The target is a RidA family protein.

Target sequence: MKFVQTEKAPSAIGPYSQAAVVNGMVYTSGQIALTPQGSDELLREDVGVQAVRVLENLKAVLEEAGSSMENVVKTTIFLADMDSFGTVNEVYEKAFGDHKPARSTVAVKTLPKNALVEIDAVALLNDYSY

Starting binder sequence: SAAELRAKEEELLNLEGWYGSIQRFLMTIREIMEFLESTGNPNFTPEDRRGLRELEQALEEGLEAFEEQMEAVEAEIAELAS

The predicted pose of the binder on its target:
């Protein structure tokens, strides 16, 4: 098993990693729109801007793990408000292009730092083949 | 003061947000361990199990730390609201 850490995504806020790699799979922690330096300035922006940053953070963590956006098999999107679904979906579709991982979207009461969106992912390693 | 109360209420919401995020990751890690153990996956080594247990423990310790902070902030809110 491998713990993932990269400077290209925000550091974890506790004694845990940005992702875990086990049995050929990558499991990310949830990402919010912090900058890689840990700044929360984007959390005052609209949910579309936040979603872009979230997906950039997710991409950086996946690549550090030895995976990629193209190898994501499942995402979970947590929204502060379901009315944001359309906006987040537009950004999400651009980030994945022709790739269409399984997806769940749910509303939650509270996200860290009053974020509007959080996304986690499950992915295969790029070299995951027999 | 009213400003202090609002600041503490915002702090509590932030702590609750991080608690939820950590809890969700912990649930994922527990589900992975249970699944891999139940299938007898030959690529799930004793070292992989130990590493997942260490991560589980770290996440549990994180939840406890946030829970303690939330309790302290809740007490401050109650005092400021009196």
């Amino acid at each position: 098993m491998k713990f993932v850490q990269t400077e290209k995504a925000p550091s974890a806020i506790g004694p845990y990693s940005q992702a875990a790699v086990v049995n050929g799979m990558v499991y990310t922690s949830g990402q919010i729109a912090l900058t890689p330096q840990g700044s929360d300035e984007l959390l005052r922006e609209d949910v579309g801007v936040q979603a872009v940053r979230v997906l950039e953070n997710l991409k950086a963590v996946l690549e550090e793990a030895g995976s990629s956006m193209e190898n994501v098999v499942k995402t979970t999107i947590f929204l502060a408000d379901m009315d944001s679904f359309g906006t987040v979906n537009e950004v999400y579709e651009k980030a994945f292009g022709d790739h269409k991982p399984a997806r769940s979207t749910v509303a939650v009461k509270t996200l860290p730092k009053n974020a509007l969106v959080e996304i986690d992912a499950v992915a295969l390693l790029n070299d995951y083949s027999y | 003061s009213a400003a202090e109360l609002r600041a503490k209420e915002e702090e509590l919401l932030n702590l609750e947000g991080w608690y939820g995020s950590i809890q969700r990751f912990l649930m994922t890690i527990r589900e992975i361990m249970e699944f891999l153990e139940s299938t007898g996956n030959p690529n799930f080594t004793p070292e992989d199990r130990r590493g997942l247990r260490e991560l589980e423990q770290a996440l549990e310790e994180g939840l406890e730390a946030f829970e303690e902070q939330m309790e302290a902030v809740e007490a401050e809110i109650a005092e400021l609201a009196s």

Every structure described here, and every gain, loss or tie in binding, is a computational estimate rather than a measurement.

## Step 1: I32T

Between the I32T variant and the baseline (the best design so far), neither is predicted to bind better. In the binder's helix 1, threonine rests against the target's Tyr27 just as isoleucine does, so a smaller, more polar side chain can serve. Ile32 stays.

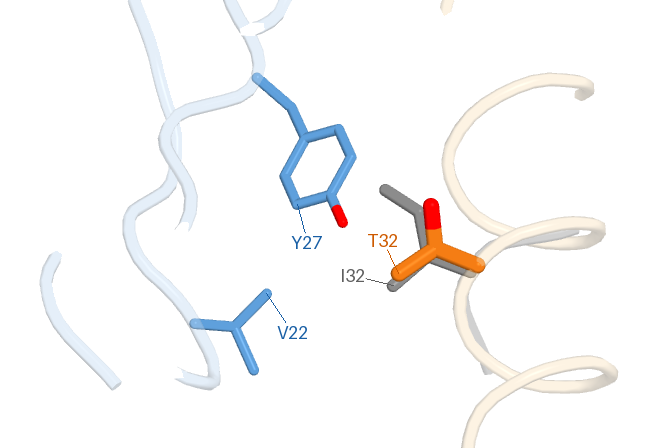
I32T near the target's Val22 and Tyr27, with the old side chain gray, the new one orange and target residues blue. These views use one predicted model apiece and draw its polar contacts as dashes; the description keeps to bonds found in a majority of the models.

## Step 2: L36K

By the model's reckoning, the L36K variant binds more weakly than the baseline. Leu36, in helix 1, lies against the target's Asn23. With lysine there is no reliable docked structure, hinting that this spot prefers an uncharged side chain. Leucine stays.

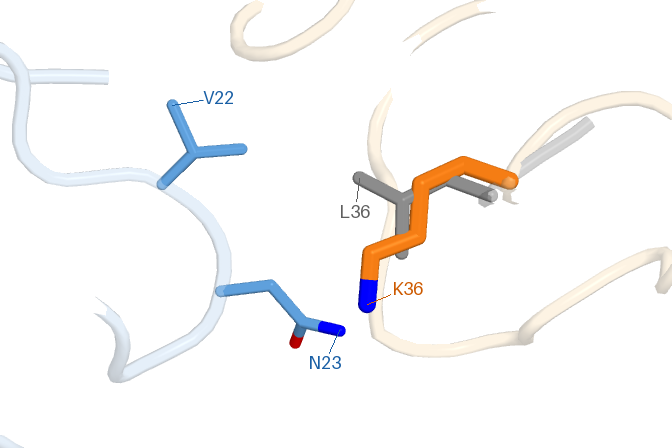
L36K beside the target's Val22 and Asn23.

## Step 3: G62T

G62T makes for a better predicted binder and is kept. Gly62, in helix 2, has no steady contact, whereas threonine grazes the target's Gly14, Pro15 and Tyr16. Binder Ile22 and Thr28 gain contacts, while Ala58 loosens. Filling a gap or stiffening the helix might explain the gain.

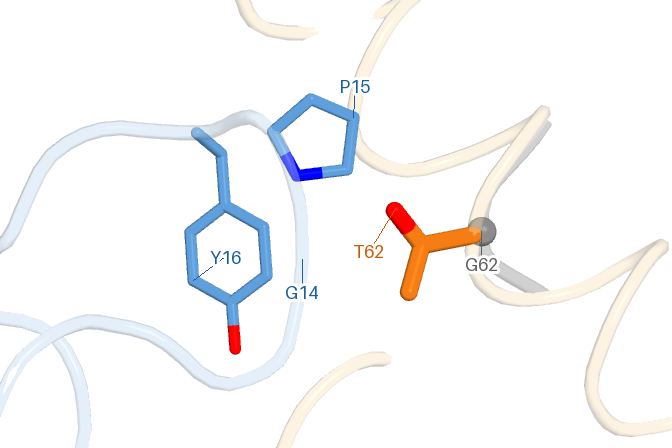
G62T beside the target's Gly14, Pro15 and Tyr16.

## Step 4: T28K, E34A and A58Q

Of the baseline and the variant carrying T28K, E34A and A58Q, the variant is the better predicted binder, and all three mutations carry forward. In helix 1, Lys28 keeps threonine's contact with the target's Tyr27, adding a salt bridge to Asp120 and a hydrogen bond to the backbone of the target's Thr28. Gln58, in helix 2, settles against the target's Pro15, which alanine only brushed. Position 34 has no steady contact either way. The charge pair is a plausible contributor, but no mutation is tested alone.

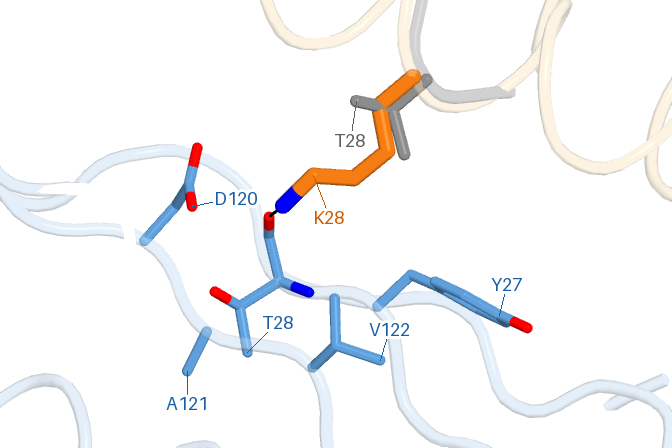
T28K with the target's Tyr27, Thr28 and Asp120.

## Step 5: S21Y, R24F and I32V

With S21Y, R24F and I32V together in helix 1, modelled binding is far weaker, and the baseline stands. No dependable complex emerges. In the baseline, Ser21 hydrogen-bonds to the target's Glu118 and Arg24 forms a salt bridge with it. Disturbing both could be costly, though the effects cannot be separated from each other or from valine's beside the target's Tyr27.

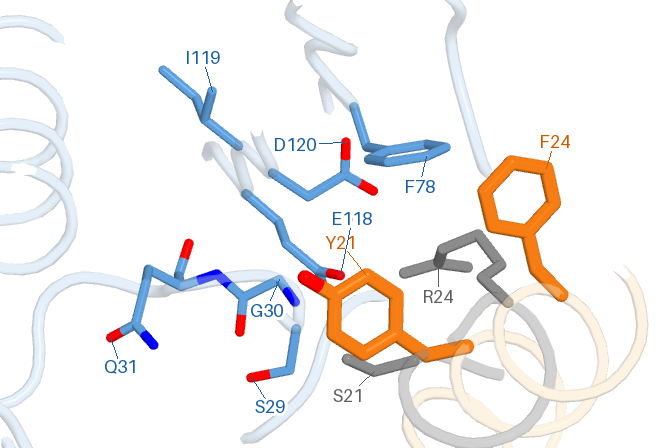
S21Y and R24F, laid onto the earlier design's pose, near the target's Phe78, Glu118 and Asp120.

## Step 6: E71A

E71A leaves predicted binding about unchanged and is not kept. Neither glutamate nor alanine at this helix 2 position steadily touches the target, which probably explains why removing the charge matters so little.

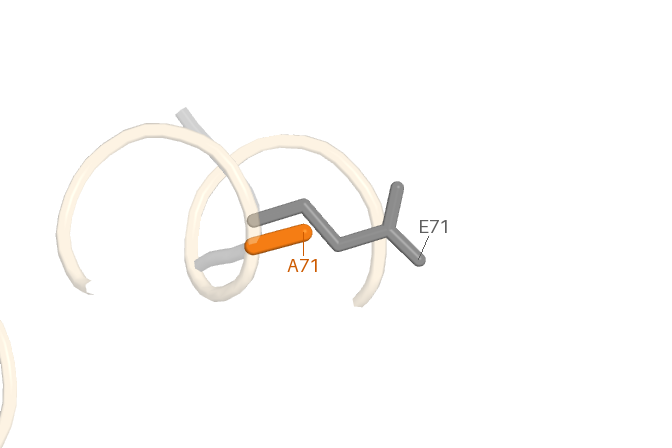
E71A, with no target residue close enough to draw.

## Step 7: I32S

Of the baseline and the I32S variant, the baseline is expected to bind better and is retained. Serine still meets the target's Tyr27, but binder Lys28 and Asn41 lose hydrogen bonds to the target's Thr28 and Asn23. Threonine was tolerated here, so perhaps serine, lacking its methyl group, offers the ring too little nonpolar surface.

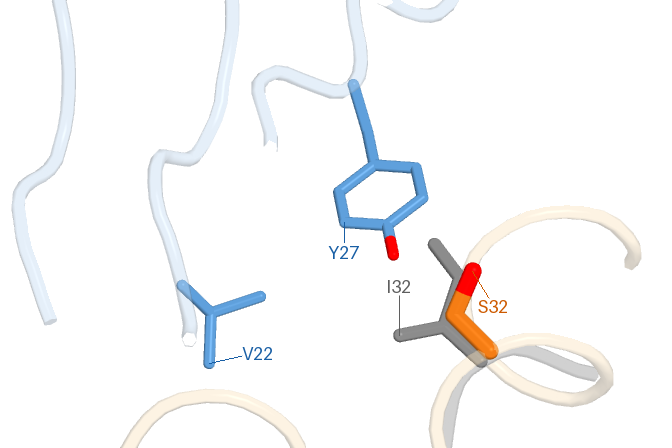
I32S near the target's Val22 and Tyr27.

## Step 8: F25Q

The model rates the F25Q variant far weaker than the baseline, so it is dropped. Phe25, in helix 1, nestles against the target's Tyr16, Thr28 and Ser29. With glutamine, the binder cannot be placed reliably. A flexible polar amide is probably a poor substitute for a broad hydrophobic ring.

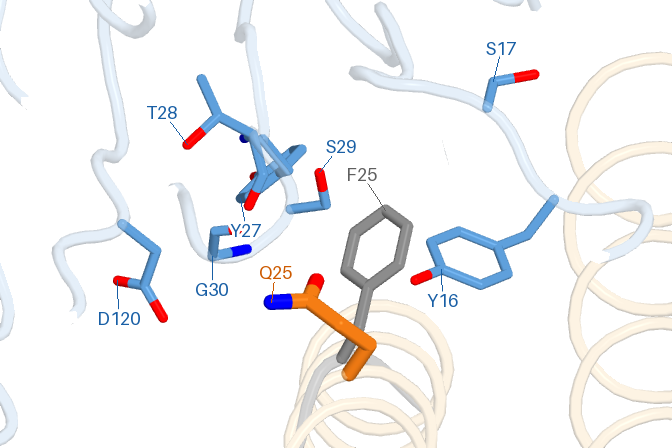
F25Q among the target's Tyr16, Thr28 and Ser29.

## Step 9: R24I and G51M

Together, R24I and G51M make for a much worse predicted binder and are discarded. Ile24 keeps arginine's contact with the target's Phe78 but cannot form the salt bridge to Glu118. In helix 2, Met51 presses against the target's Met1 and Phe3, which glycine only skims. The missing charge is a likely cause, though methionine's bulk may also matter.

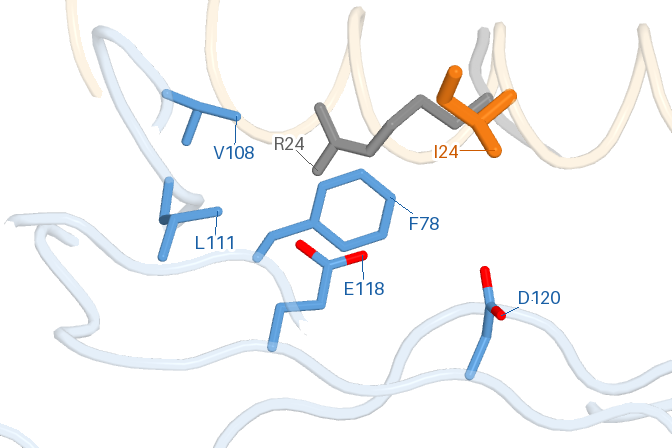
R24I near the target's Phe78 and Glu118.

## Step 10: G51N

Neither the G51N variant nor the baseline comes out ahead in predicted binding, so Gly51 stays. Asparagine makes fuller contact with the target's Met1 and Phe3 without evident benefit. The position can accommodate a side chain, which lends some support to blaming the arginine's loss in step 9.

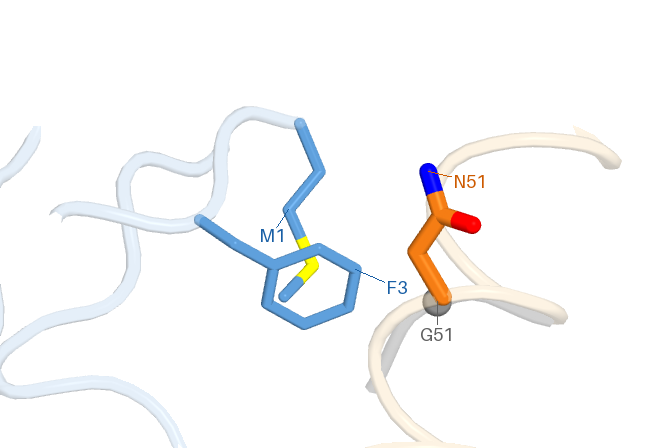
G51N beside the target's Met1 and Phe3.

## Step 11: L55R

By the model's estimate, the L55R variant binds far more weakly and is set aside. Like leucine, arginine at this helix 2 position lies against the target's Phe3 and Tyr16, and it adds a hydrogen bond to Ser17. However, binder Trp18, Ile22 and Leu36 each lose a contact. One hydrogen bond may not repay the cost of burying a charge.

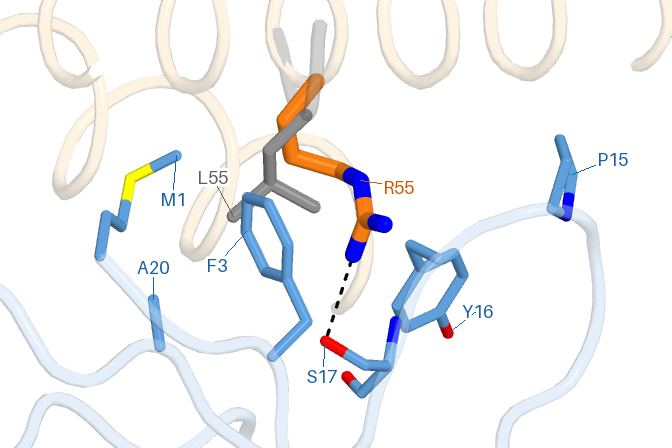
L55R with the target's Phe3, Tyr16 and Ser17.

## Step 12: N14D, D48L and T62A

Combining N14D, D48L and T62A gives a much poorer predicted binder, and none is kept. No trustworthy complex is found. In the baseline, Asn14 (helix 1) and Asp48 (helix 2) hydrogen-bond to the backbone of the target's Lys113 and Met1, respectively. Leucine's side chain cannot make such a bond, aspartate's cannot donate one, and alanine trims the threonine gained in step 3. Any of these could contribute.

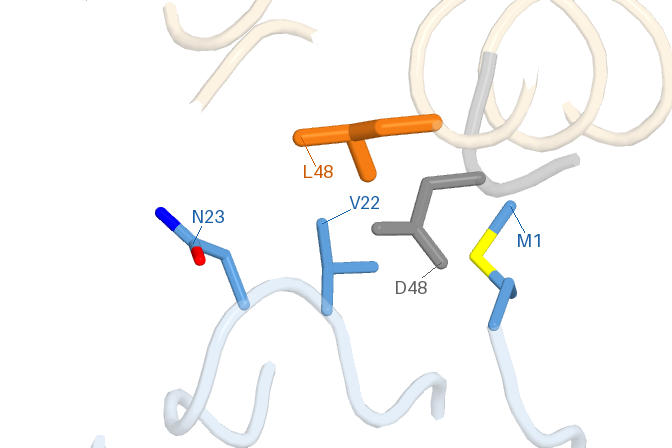
D48L near the target's Met1, Val22 and Asn23.

## Step 13: S21H

Between the baseline and the S21H variant, the stronger predicted binder is the variant, which becomes the baseline. Histidine keeps serine's hydrogen bond to the target's Glu118 and its contact with Pro112, while also packing against Gly30 and Glu118 itself. Its ring appears to fill more space without sacrificing the polar link.

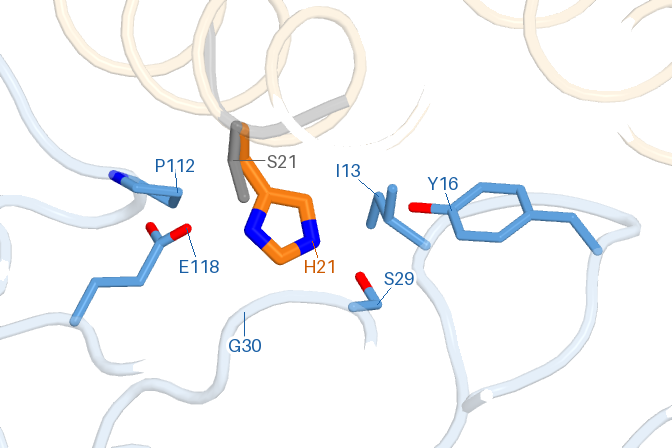
S21H among the target's Gly30, Pro112 and Glu118.

## Step 14: L59A

The L59A variant is computed to bind far more weakly than the baseline, so leucine stays. Leu59, in helix 2, leans on the target's Tyr16, while alanine only grazes Pro15. Binder Ile22, Phe25 and Lys28 also lose contacts, suggesting that leucine's bulk helps seat both helices.

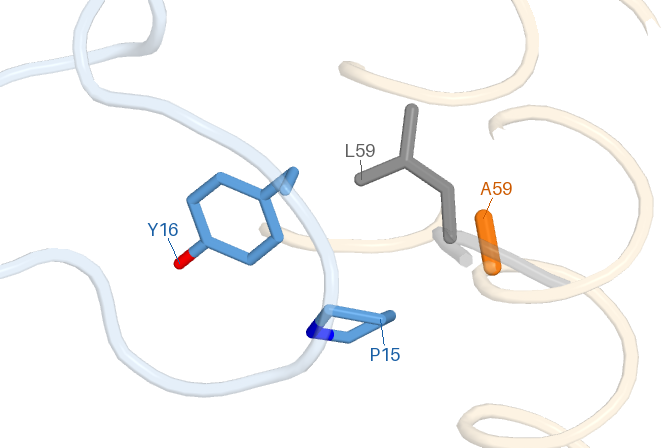
L59A beside the target's Pro15 and Tyr16.

## Step 15: I22V and I32A

I22V and I32A jointly make for a better predicted binder, and both carry forward. In helix 1, Val22 touches the target's Ile13 and Tyr16 more lightly than isoleucine, Ala32 still meets Tyr27, and binder Lys28 packs more closely against the target's Thr28 and Asp120. Smaller nonpolar side chains may let the helix settle, but neither mutation can be credited alone.

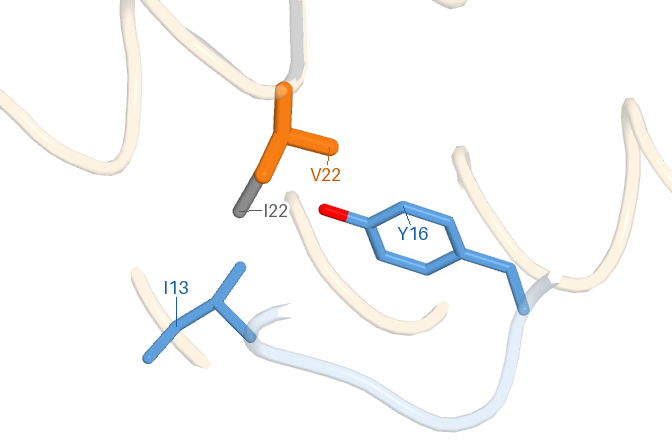
I22V beside the target's Ile13 and Tyr16.

## Step 16: L36R

Of the baseline and the L36R variant, the baseline is by far the better predicted binder and is retained. Leu36 now contacts the target's Val22 as well as Asn23. Arginine, like lysine earlier, yields no credible complex, suggesting that long, positively charged side chains suit this patch poorly.

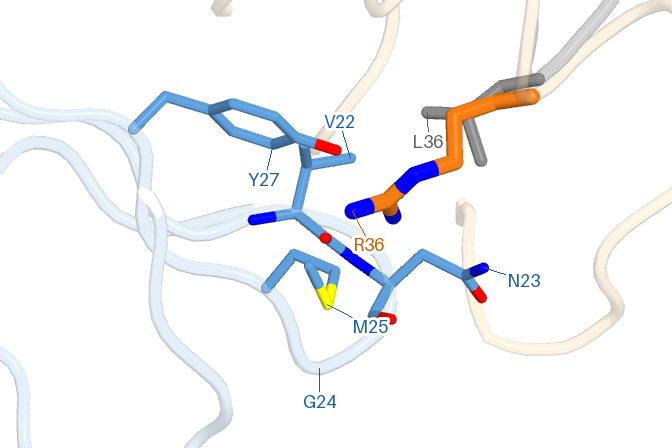
L36R, laid onto the earlier design's pose, near the target's Val22 and Asn23.

## Step 17: F25Q

On the current baseline, the model again finds F25Q far weaker, and Phe25 stays. This time a complex is obtained, in which glutamine keeps contact with the target's Ser29 but loses Tyr16 and Thr28. Binder Phe66 also leaves the target's Ile13. The ring seems to be an anchor in both backgrounds.

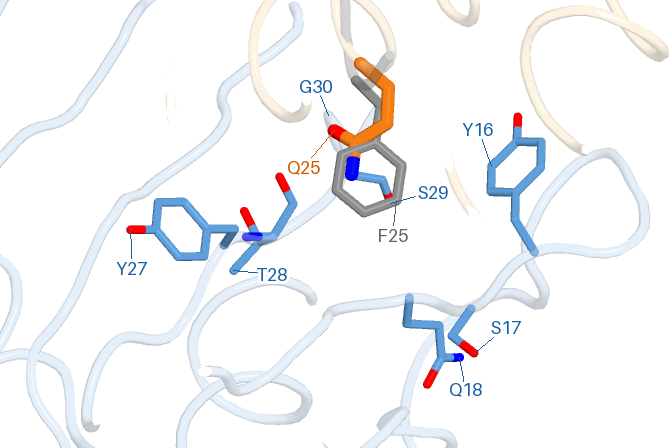
F25Q with the target's Tyr16, Thr28 and Ser29.

## Step 18: N43L

N43L makes for an essentially unchanged predicted binder and is not kept. From the loop between the helices, asparagine and leucine alike only brush the target's Asn23, so the added hydrophobic surface probably has little to bury against.

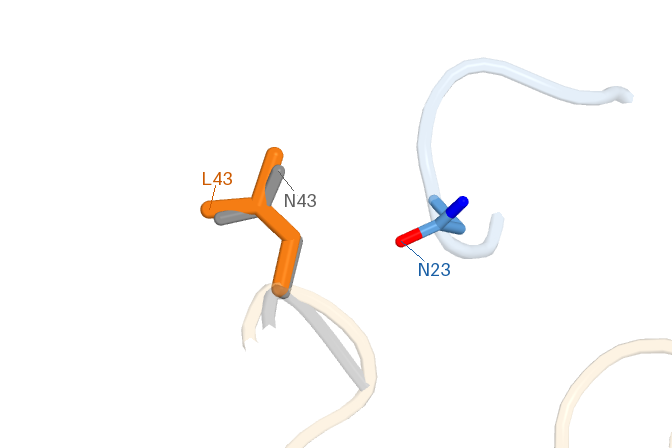
N43L beside the target's Asn23.

## What the target asks of a binder

The best design comes from step 15. It carries S21H, I22V, T28K, I32A, E34A, A58Q and G62T, and is predicted to bind far better than the starting design.

Final sequence: SAAELRAKEEELLNLEGWYGHVQRFLMKIREAMAFLESTGNPNFTPEDRRGLRELEQQLEETLEAFEEQMEAVEAEIAELAS

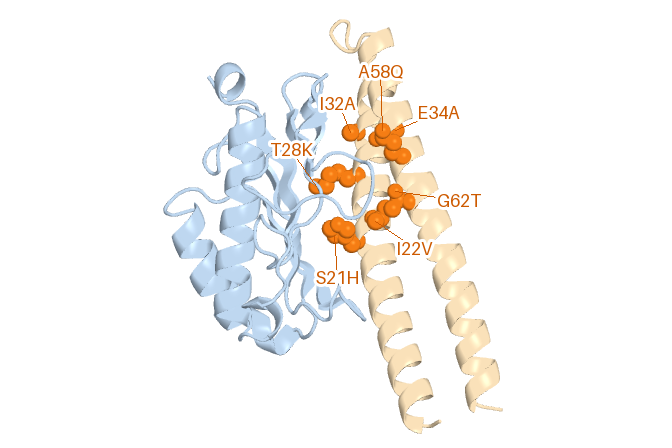
The final complex, with the target pale blue, the binder pale orange and side chains that differ from the start as orange spheres.

The predictions favor a hydrophobic center, with the binder's Phe25 and Leu59 against the target's Tyr16, Thr62 alongside, and Leu55 on the target's Phe3. Beside it, they favor partners for the target's acidic residues: His21 and Arg24 for Glu118, and Lys28 for Asp120. Leucine suits binder position 36, while position 32 accepts alanine, at least together with Val22.

The binder's Trp18, Phe44, Leu52 and Phe66 supply further packing but were never varied. Its Asn14 and Asp48 hydrogen-bond to the target's backbone, though neither was tested alone.

The predictions argue against positive charge at binder positions 36 and 55, glutamine at 25, serine at 32, trimming Leu59 to alanine and, less certainly, removing the charge at 24. Asparagine at 51, leucine at 43 and alanine at 71 bring no predicted gain.